Scientist: The target is the bacterial ribosomal protein uS8, possibly only one domain of it: MDTIADFLTAIRNGYLAKRETITVNVSKTRLEIVKILKEAGFVSDFTVIEEKPVSKLTVTLRYFEKDLPAIAGIKRVSKPSVRIHKAYNEIPLTLSGAGLTIVSTSKGLMAGKQASKNHLGGEIICQVW
The binder is a nanobody, numbered straight along the chain, not by an antibody scheme: QVQLQESGGGLVQAGGSLRLSCAVSGSTSLVLKLDWYRQAPGKQRELVASLTRVGITNYADSVKGRFTITRDNAKNTVYLQMNSLKPEDTAVYYCHANAPLRMWSPDPEDYWGQGTQVTVSS

This is the structural model for those sequences.
Amino acid sequence: MDTIADFLTAIRNGYLAKRETITVNVSKTRLEIVKILKEAGFVSDFTVIEEKPVSKLTVTLRYFEKDLPAIAGIKRVSKPSVRIHKAYNEIPLTLSGAGLTIVSTSKGLMAGKQASKNHLGGEIICQVW
Amino acid sequence: QVQLQESGGGLVQAGGSLRLSCAVSGSTSLVLKLDWYRQAPGKQRELVASLTRVGITNYADSVKGRFTITRDNAKNTVYLQMNSLKPEDTAVYYCHANAPLRMWSPDPEDYWGQGTQVTVSS
Repeated sequence: MDTIADFLTAIRNGYLAKRETITVNVSKTRLEIVKILKEAGFVSDFTVIEEKPVSKLTVTLRYFEKDLPAIAGIKRVSKPSVRIHKAYNEIPLTLSGAGLTIVSTSKGLMAGKQASKNHLGGEIICQVW
Repeated sequence: QVQLQESGGGLVQAGGSLRLSCAVSGSTSLVLKLDWYRQAPGKQRELVASLTRVGITNYADSVKGRFTITRDNAKNTVYLQMNSLKPEDTAVYYCHANAPLRMWSPDPEDYWGQGTQVTVSS
């Protein structure tokens, strides 16, 4: 079970279908990821909706003029079967800086550029562009 | 495919200003990042400024506070506003783009313009 991959797939499918929003079950990790995506401009907003049995995370997708998605690609890097860790100075730049690398560090999930600046290595979660 | 055409270069006195333009044509919706590079004689081509599709900018330390990259999506044009120009800014300036061949493609391509000369006299 790879709940991060399921979340990234939901985002991709939402964009491919030109949806305004997507809704998934909330989790701590999904909240951390979506906060980074919003800060970097890859989604417009998000909200948590309290529900039973599981609360929901609704993500508002971002489109530019002519319904152009803010995300052109997503790659799950580290997987449960093959974990990928990098030192702070080995964190890959996504598309020479055009995209975003999300890293899980001892201080939480953050953008790879922030992790490198703070000399924090970690698990490379995904790349977005 | 993406095509890039620079304009706006020329001769300017030190302390002056110049605005470069790069017209972007072709598959413009696929462009993920637009950059300005420059190359002075005998030196390696260096990144000057970049602007991602989502609005993130980066600048070389040597131009921070003096140069500004902006984009006009309606005109598919990216600009480099260069203020407080110095003789050291003399170079050929190149527009560059990263763009995938299609949406959700894993490997974007690099596209380059022909360059425009900027000469800053002392």
Where does it sit on the target?

Colleague: On a mostly greasy surface. The nanobody's Trp104, in CDR3, lies against the target's Arg12, Leu16, Ile71, Ala72, Gly73 and Ile74, and the two backbones hydrogen-bond at target Ala72. Nearby, binder Met103 meets Pro69 and Ala72. CDR2 brings Val54 to target Gly41 and Phe42, and Arg53 to Phe64 and Leu68. CDR1 brings Leu32 to target Leu95 and Trp129. Nothing here is measured in a lab: the structures are computed, and each effect is called from how a structure prediction model scores the interface.

Scientist: Start with P106E in CDR3. What does the proline do in the parent?

Colleague: Pro106 only grazes the target's Trp129. The swap is predicted to leave binding about level, so the parent stays. Glu106 rests more firmly against Trp129, but a charged side chain probably gains little from a greasy, aromatic neighbor.

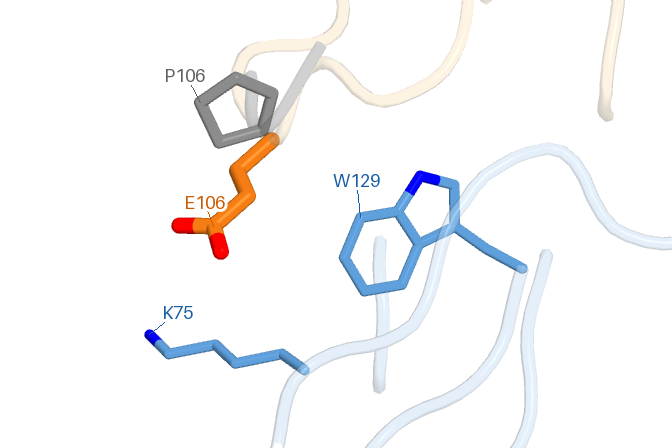
P106E in close-up, with the old side chain in gray, the new one in orange and the target's Lys75 and Trp129 in blue. Only one of the repeated predictions is pictured each time, with dashes for its possible hydrogen bonds; the discussion ignores those that don't recur across predictions.

Scientist: Next is I56V in CDR2, a trim from one greasy side chain to a slightly smaller one.

Colleague: Ile56 has just a faint contact with target Ala40. Predicted binding hardly moves, and the parent is kept. Val56 has no steady contact with the target; the shorter side chain probably gives up a touch that was worth little to begin with.

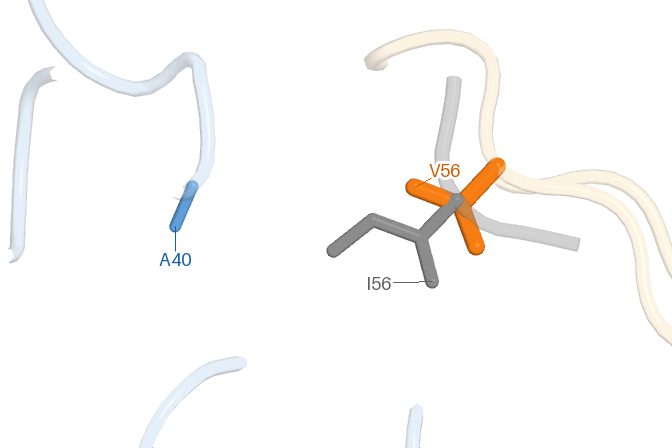
I56V in close-up, with the target's Ala40.

Scientist: And T52N, also in CDR2? That trades a small polar side chain for one with more hydrogen-bonding capacity.

Colleague: Thr52 sits against target Ala98. The modelled interaction comes out no stronger and no weaker, so this variant isn't carried forward. Asn52 keeps Ala98 and adds a side-chain hydrogen bond to its backbone. Elsewhere, though, binder Leu32 loses Trp129, and Arg53 loses Phe64 and its hydrogen bond to the backbone of Ala70. The new bond is probably offset by those losses.

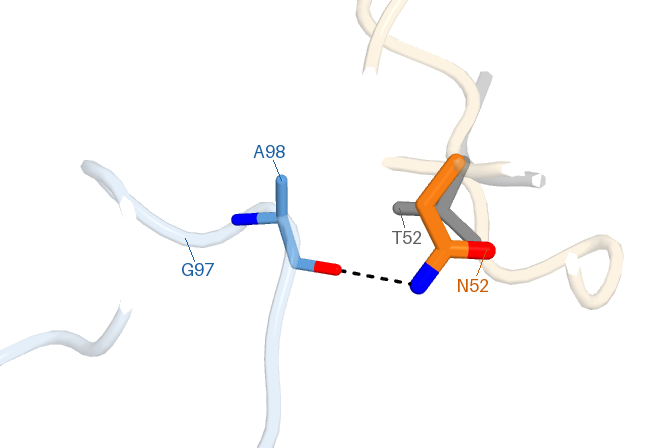
T52N in close-up, with the target's Gly97 and Ala98.

Scientist: Now a double variant, V54L + W104A. One swap slightly enlarges a CDR2 side chain; the other cuts the large CDR3 aromatic down to a methyl group.

Colleague: Val54 covers target Gly41 and Phe42, while Trp104 has the broad contact I described at the start. Together the swaps are predicted to diminish binding, and the parent remains. The model places neither new side chain reliably against the target. Losing the big aromatic surface may well contribute, but this pair can't tell us how much each swap costs.

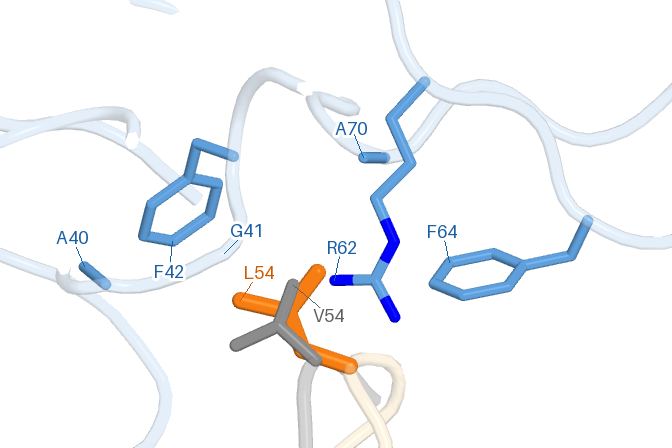
The V54L part of the double variant in close-up, with the target's Ala40, Gly41, Phe42, Arg62, Phe64 and Ala70.

Scientist: What about L32E in CDR1, which puts a negative charge where there was a greasy side chain?

Colleague: Leu32 nestles against target Leu95 and Trp129. The result is a large predicted loss, and the variant is dropped. No dependable position emerges for Glu32. The likely reason is that a charged group is poorly suited to such a greasy spot.

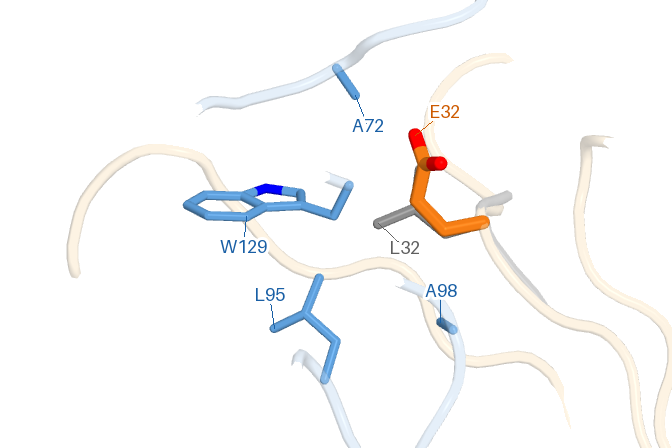
L32E in close-up, laid onto the earlier design's pose, with the target's Ala72, Leu95, Ala98 and Trp129.

Scientist: Then K33L + R53V, which removes two positive charges at once, one in CDR1 and one in CDR2.

Colleague: Lys33 lies along target Ala98. Arg53 does more: it covers Phe64 and Leu68, and its side chain hydrogen-bonds to the backbone of Pro69 and Ala70. This variant is predicted to bind far more weakly, so the parent holds. Neither Leu33 nor Val53 is placed with confidence. Valine can't make Arg53's side-chain hydrogen bonds, which plausibly hurts, but the two swaps aren't separated here.

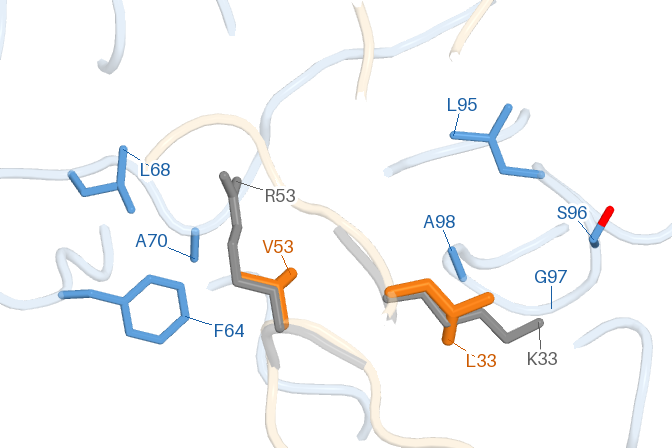
K33L + R53V in close-up, laid onto the earlier design's pose, with the target's Phe64, Leu68, Ala70, Leu95, Ser96, Gly97 and Ala98.

Scientist: P100L goes back to CDR3. Does the proline there touch anything?

Colleague: Nothing steadily. Even so, the swap is predicted to boost binding by a large margin, and P100L becomes the new parent. Leu100 now rests on target Trp129. Around it, binder Leu32 reaches Ala98, the backbone of Ser105 hydrogen-bonds to Trp129, and Pro106 settles against that same tryptophan. A flexible, greasy side chain probably suits the exposed aromatic better than the proline did.

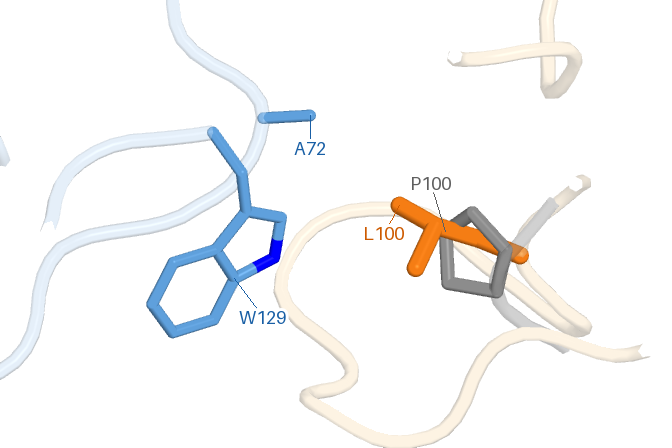
P100L in close-up, with the target's Ala72 and Trp129.

Scientist: With Leu100 in place, consider S29T in CDR1, which adds a single methyl group.

Colleague: Ser29 contacts target Leu68. The modelled interaction gets weaker, and the parent is unchanged. Thr29 has no steady contact of its own. Its neighbor Leu30 picks up Leu68 and Arg53 picks up Ala70, but Leu100 and Pro106 both come away from Trp129. Those lost contacts fit the drop, though they don't show why so small a change would cause it.

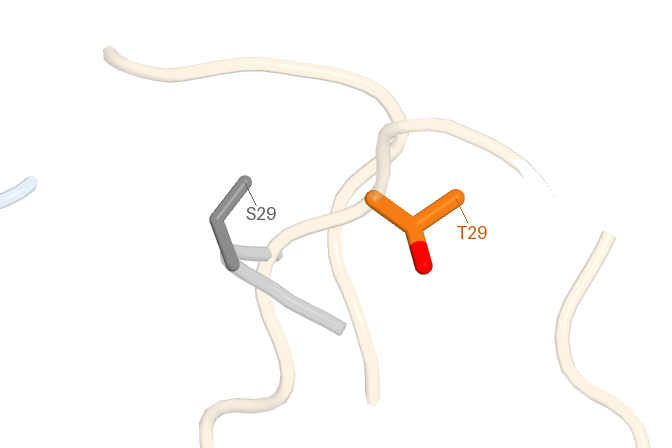
S29T in close-up, with the old binder laid onto the new pose and no target residue near enough to be drawn.

Scientist: P108V, late in CDR3?

Colleague: Pro108 leans on target Leu95. Here there is a predicted gain, so P108V joins P100L in the parent. Val108 leans on the same Leu95, and no other contact changes. The contacts, then, don't explain the improvement.

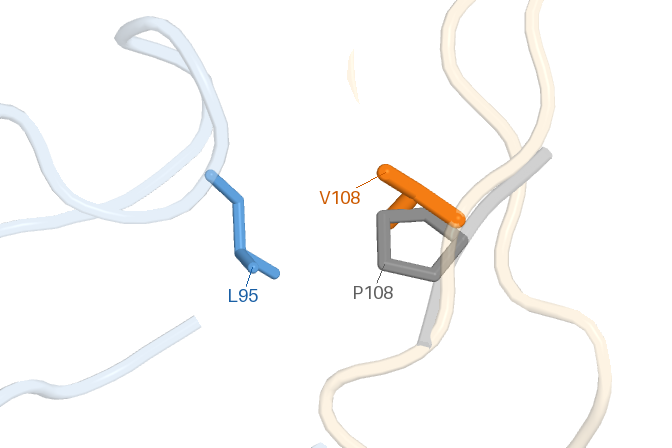
P108V in close-up, with the target's Leu95.

Scientist: How about S105R, a small polar residue exchanged for a long, positively charged one?

Colleague: In the parent, the backbone of Ser105 hydrogen-bonds to target Trp129. Predicted binding stays much the same, and the swap isn't kept. That hydrogen bond disappears, while Arg105 brushes lightly past Ala72 and Trp129. Perhaps the long side chain's faint contacts make up for the lost bond.

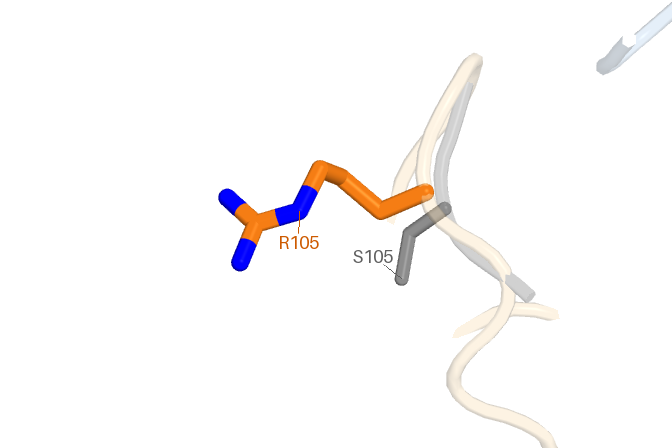
S105R in close-up, with no target residue near enough to be drawn.

Scientist: V54L now comes up by itself, without the change at Trp104.

Colleague: In this parent, Val54 covers target Gly41 and Phe42, and its backbone hydrogen-bonds to Arg62. On its own, V54L is predicted to bind more weakly, so valine stays. Leu54 keeps Gly41 and Phe42 and adds Phe64, but the bond to Arg62 is gone. Leu32 also loses Trp129, Lys33 loses Gly97 and Ile56 loses Ala40. The bulkier side chain seems to gain one neighbor at the expense of several others.

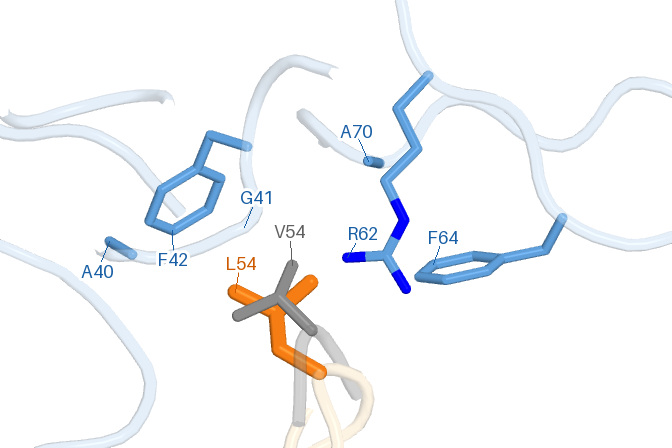
V54L in close-up, with the target's Ala40, Gly41, Phe42, Arg62, Phe64 and Ala70.

Scientist: The same position gets a large aromatic in V54Y + N58T. What does Asn58 contribute?

Colleague: Asn58 has no steady contact with the target, whereas Val54 has the contacts just described. The pair brings a large predicted loss, and the parent stands. Tyr54 reaches Phe42 and Phe64, and its side chain hydrogen-bonds to the backbone of Ala70, but Gly41 and the bond to Arg62 are lost. Thr58 touches nothing steadily. Tyrosine's size may be the problem, though the pair leaves the blame undivided.

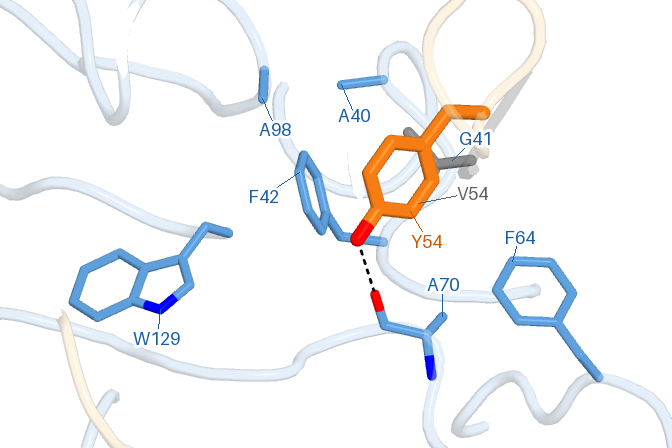
The V54Y part of the double variant in close-up, with the target's Ala40, Gly41, Phe42, Phe64, Ala70, Ala98 and Trp129.

Scientist: N58D tests position 58 alone, with a negative charge.

Colleague: Again, Asn58 starts with no steady contact. The swap makes no real difference to predicted binding, and the parent is retained. Asp58 comes just within reach of target Lys113. Opposite charges should attract, but so slight a contact probably adds little.

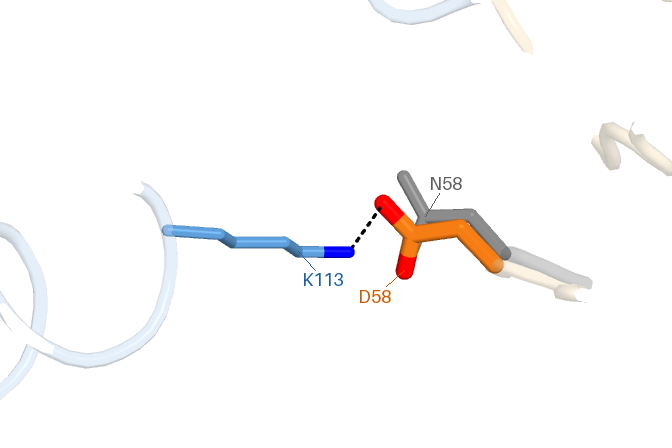
N58D in close-up, with the target's Lys113.

Scientist: Next, N98I + V108N. One CDR3 residue turns greasy while another turns polar.

Colleague: Asn98 just grazes target Leu95, and Val108 rests on that same leucine. The pair is predicted to bind more tightly, so both swaps enter the parent. Ile98 lightly meets Leu95 and Ser96, and Asn108 keeps only a slight touch on Leu95. Meanwhile, the side chain of Lys33 gains a hydrogen bond to the backbone of Ser96. That bond may help, but nothing here shows which swap deserves the credit.

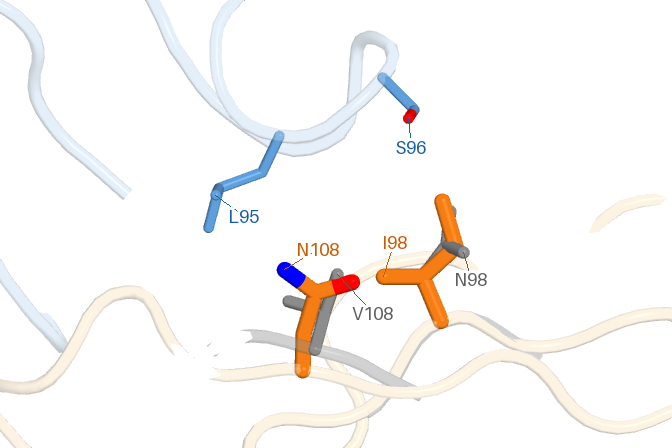
N98I + V108N in close-up, with the target's Leu95 and Ser96.

Scientist: Last, L32Y. Here Leu32 gives way to an aromatic rather than a charge.

Colleague: Leu32 now sits against target Ala98 and Trp129. Despite the larger side chain, a predicted loss follows, and leucine is kept. Tyr32 touches Leu95, Ala98, Gly99 and Trp129; Arg53 also gains Leu68, and Leu100 gains Leu95. In exchange, Lys33 loses its hydrogen bond to Ser96, and Trp104 loses Ile74. The added bulk probably disturbs neighbors that matter more than the extra contact.

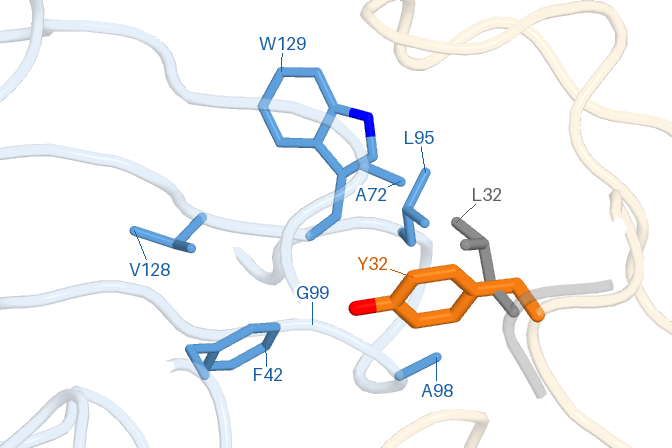
L32Y in close-up, with the target's Phe42, Ala72, Leu95, Ala98, Gly99, Val128 and Trp129.

Scientist: So which design finishes on top?

Colleague: The parent that L32Y fails to displace. It carries N98I, P100L and P108N, the last reached by way of valine, and it is predicted to bind far more tightly than the starting nanobody: QVQLQESGGGLVQAGGSLRLSCAVSGSTSLVLKLDWYRQAPGKQRELVASLTRVGITNYADSVKGRFTITRDNAKNTVYLQMNSLKPEDTAVYYCHAIALLRMWSPDNEDYWGQGTQVTVSS

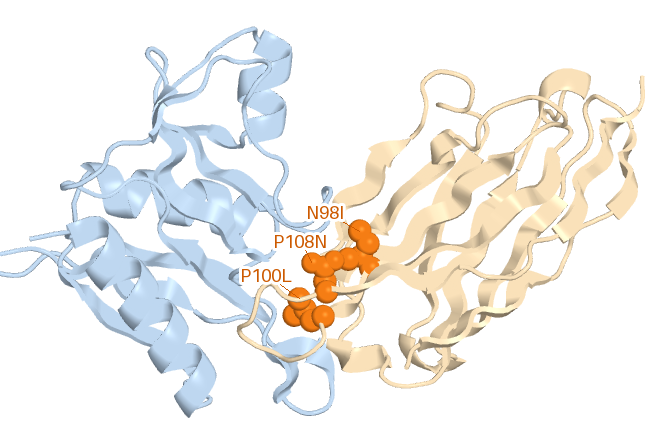
The whole final complex, with the target in pale blue, the binder in pale orange and the side chains that differ from the start as orange spheres.

Scientist: What does this target want from a binder, then?

Colleague: The predictions favor greasy side chains of the right size, backed by a few well-placed hydrogen bonds. At position 100, leucine against target Trp129 is the clearest gain. Position 32 also favors leucine: glutamate is predicted to be very costly, and tyrosine costs something despite touching more. Position 54 favors valine beside Gly41 and Phe42; leucine alone weakens the modelled interaction, and tyrosine does badly in a pair. Serine is the better choice at 29.

Trp104 has the broadest contact, and Lys33 and Arg53 hydrogen-bond to the target's backbone. Keeping all three looks sensible, but they were changed only in pairs, so their separate worth is unproven. Position 108 does better with valine than proline, and asparagine is accepted alongside Ile98, with the credit unshared. Positions 52, 56, 58, 105 and 106 tolerate the single swaps tried. What to avoid is a charge facing the Leu95 and Trp129 patch at position 32, added bulk at 32 or 54, and the assumption that more contacts mean tighter predicted binding.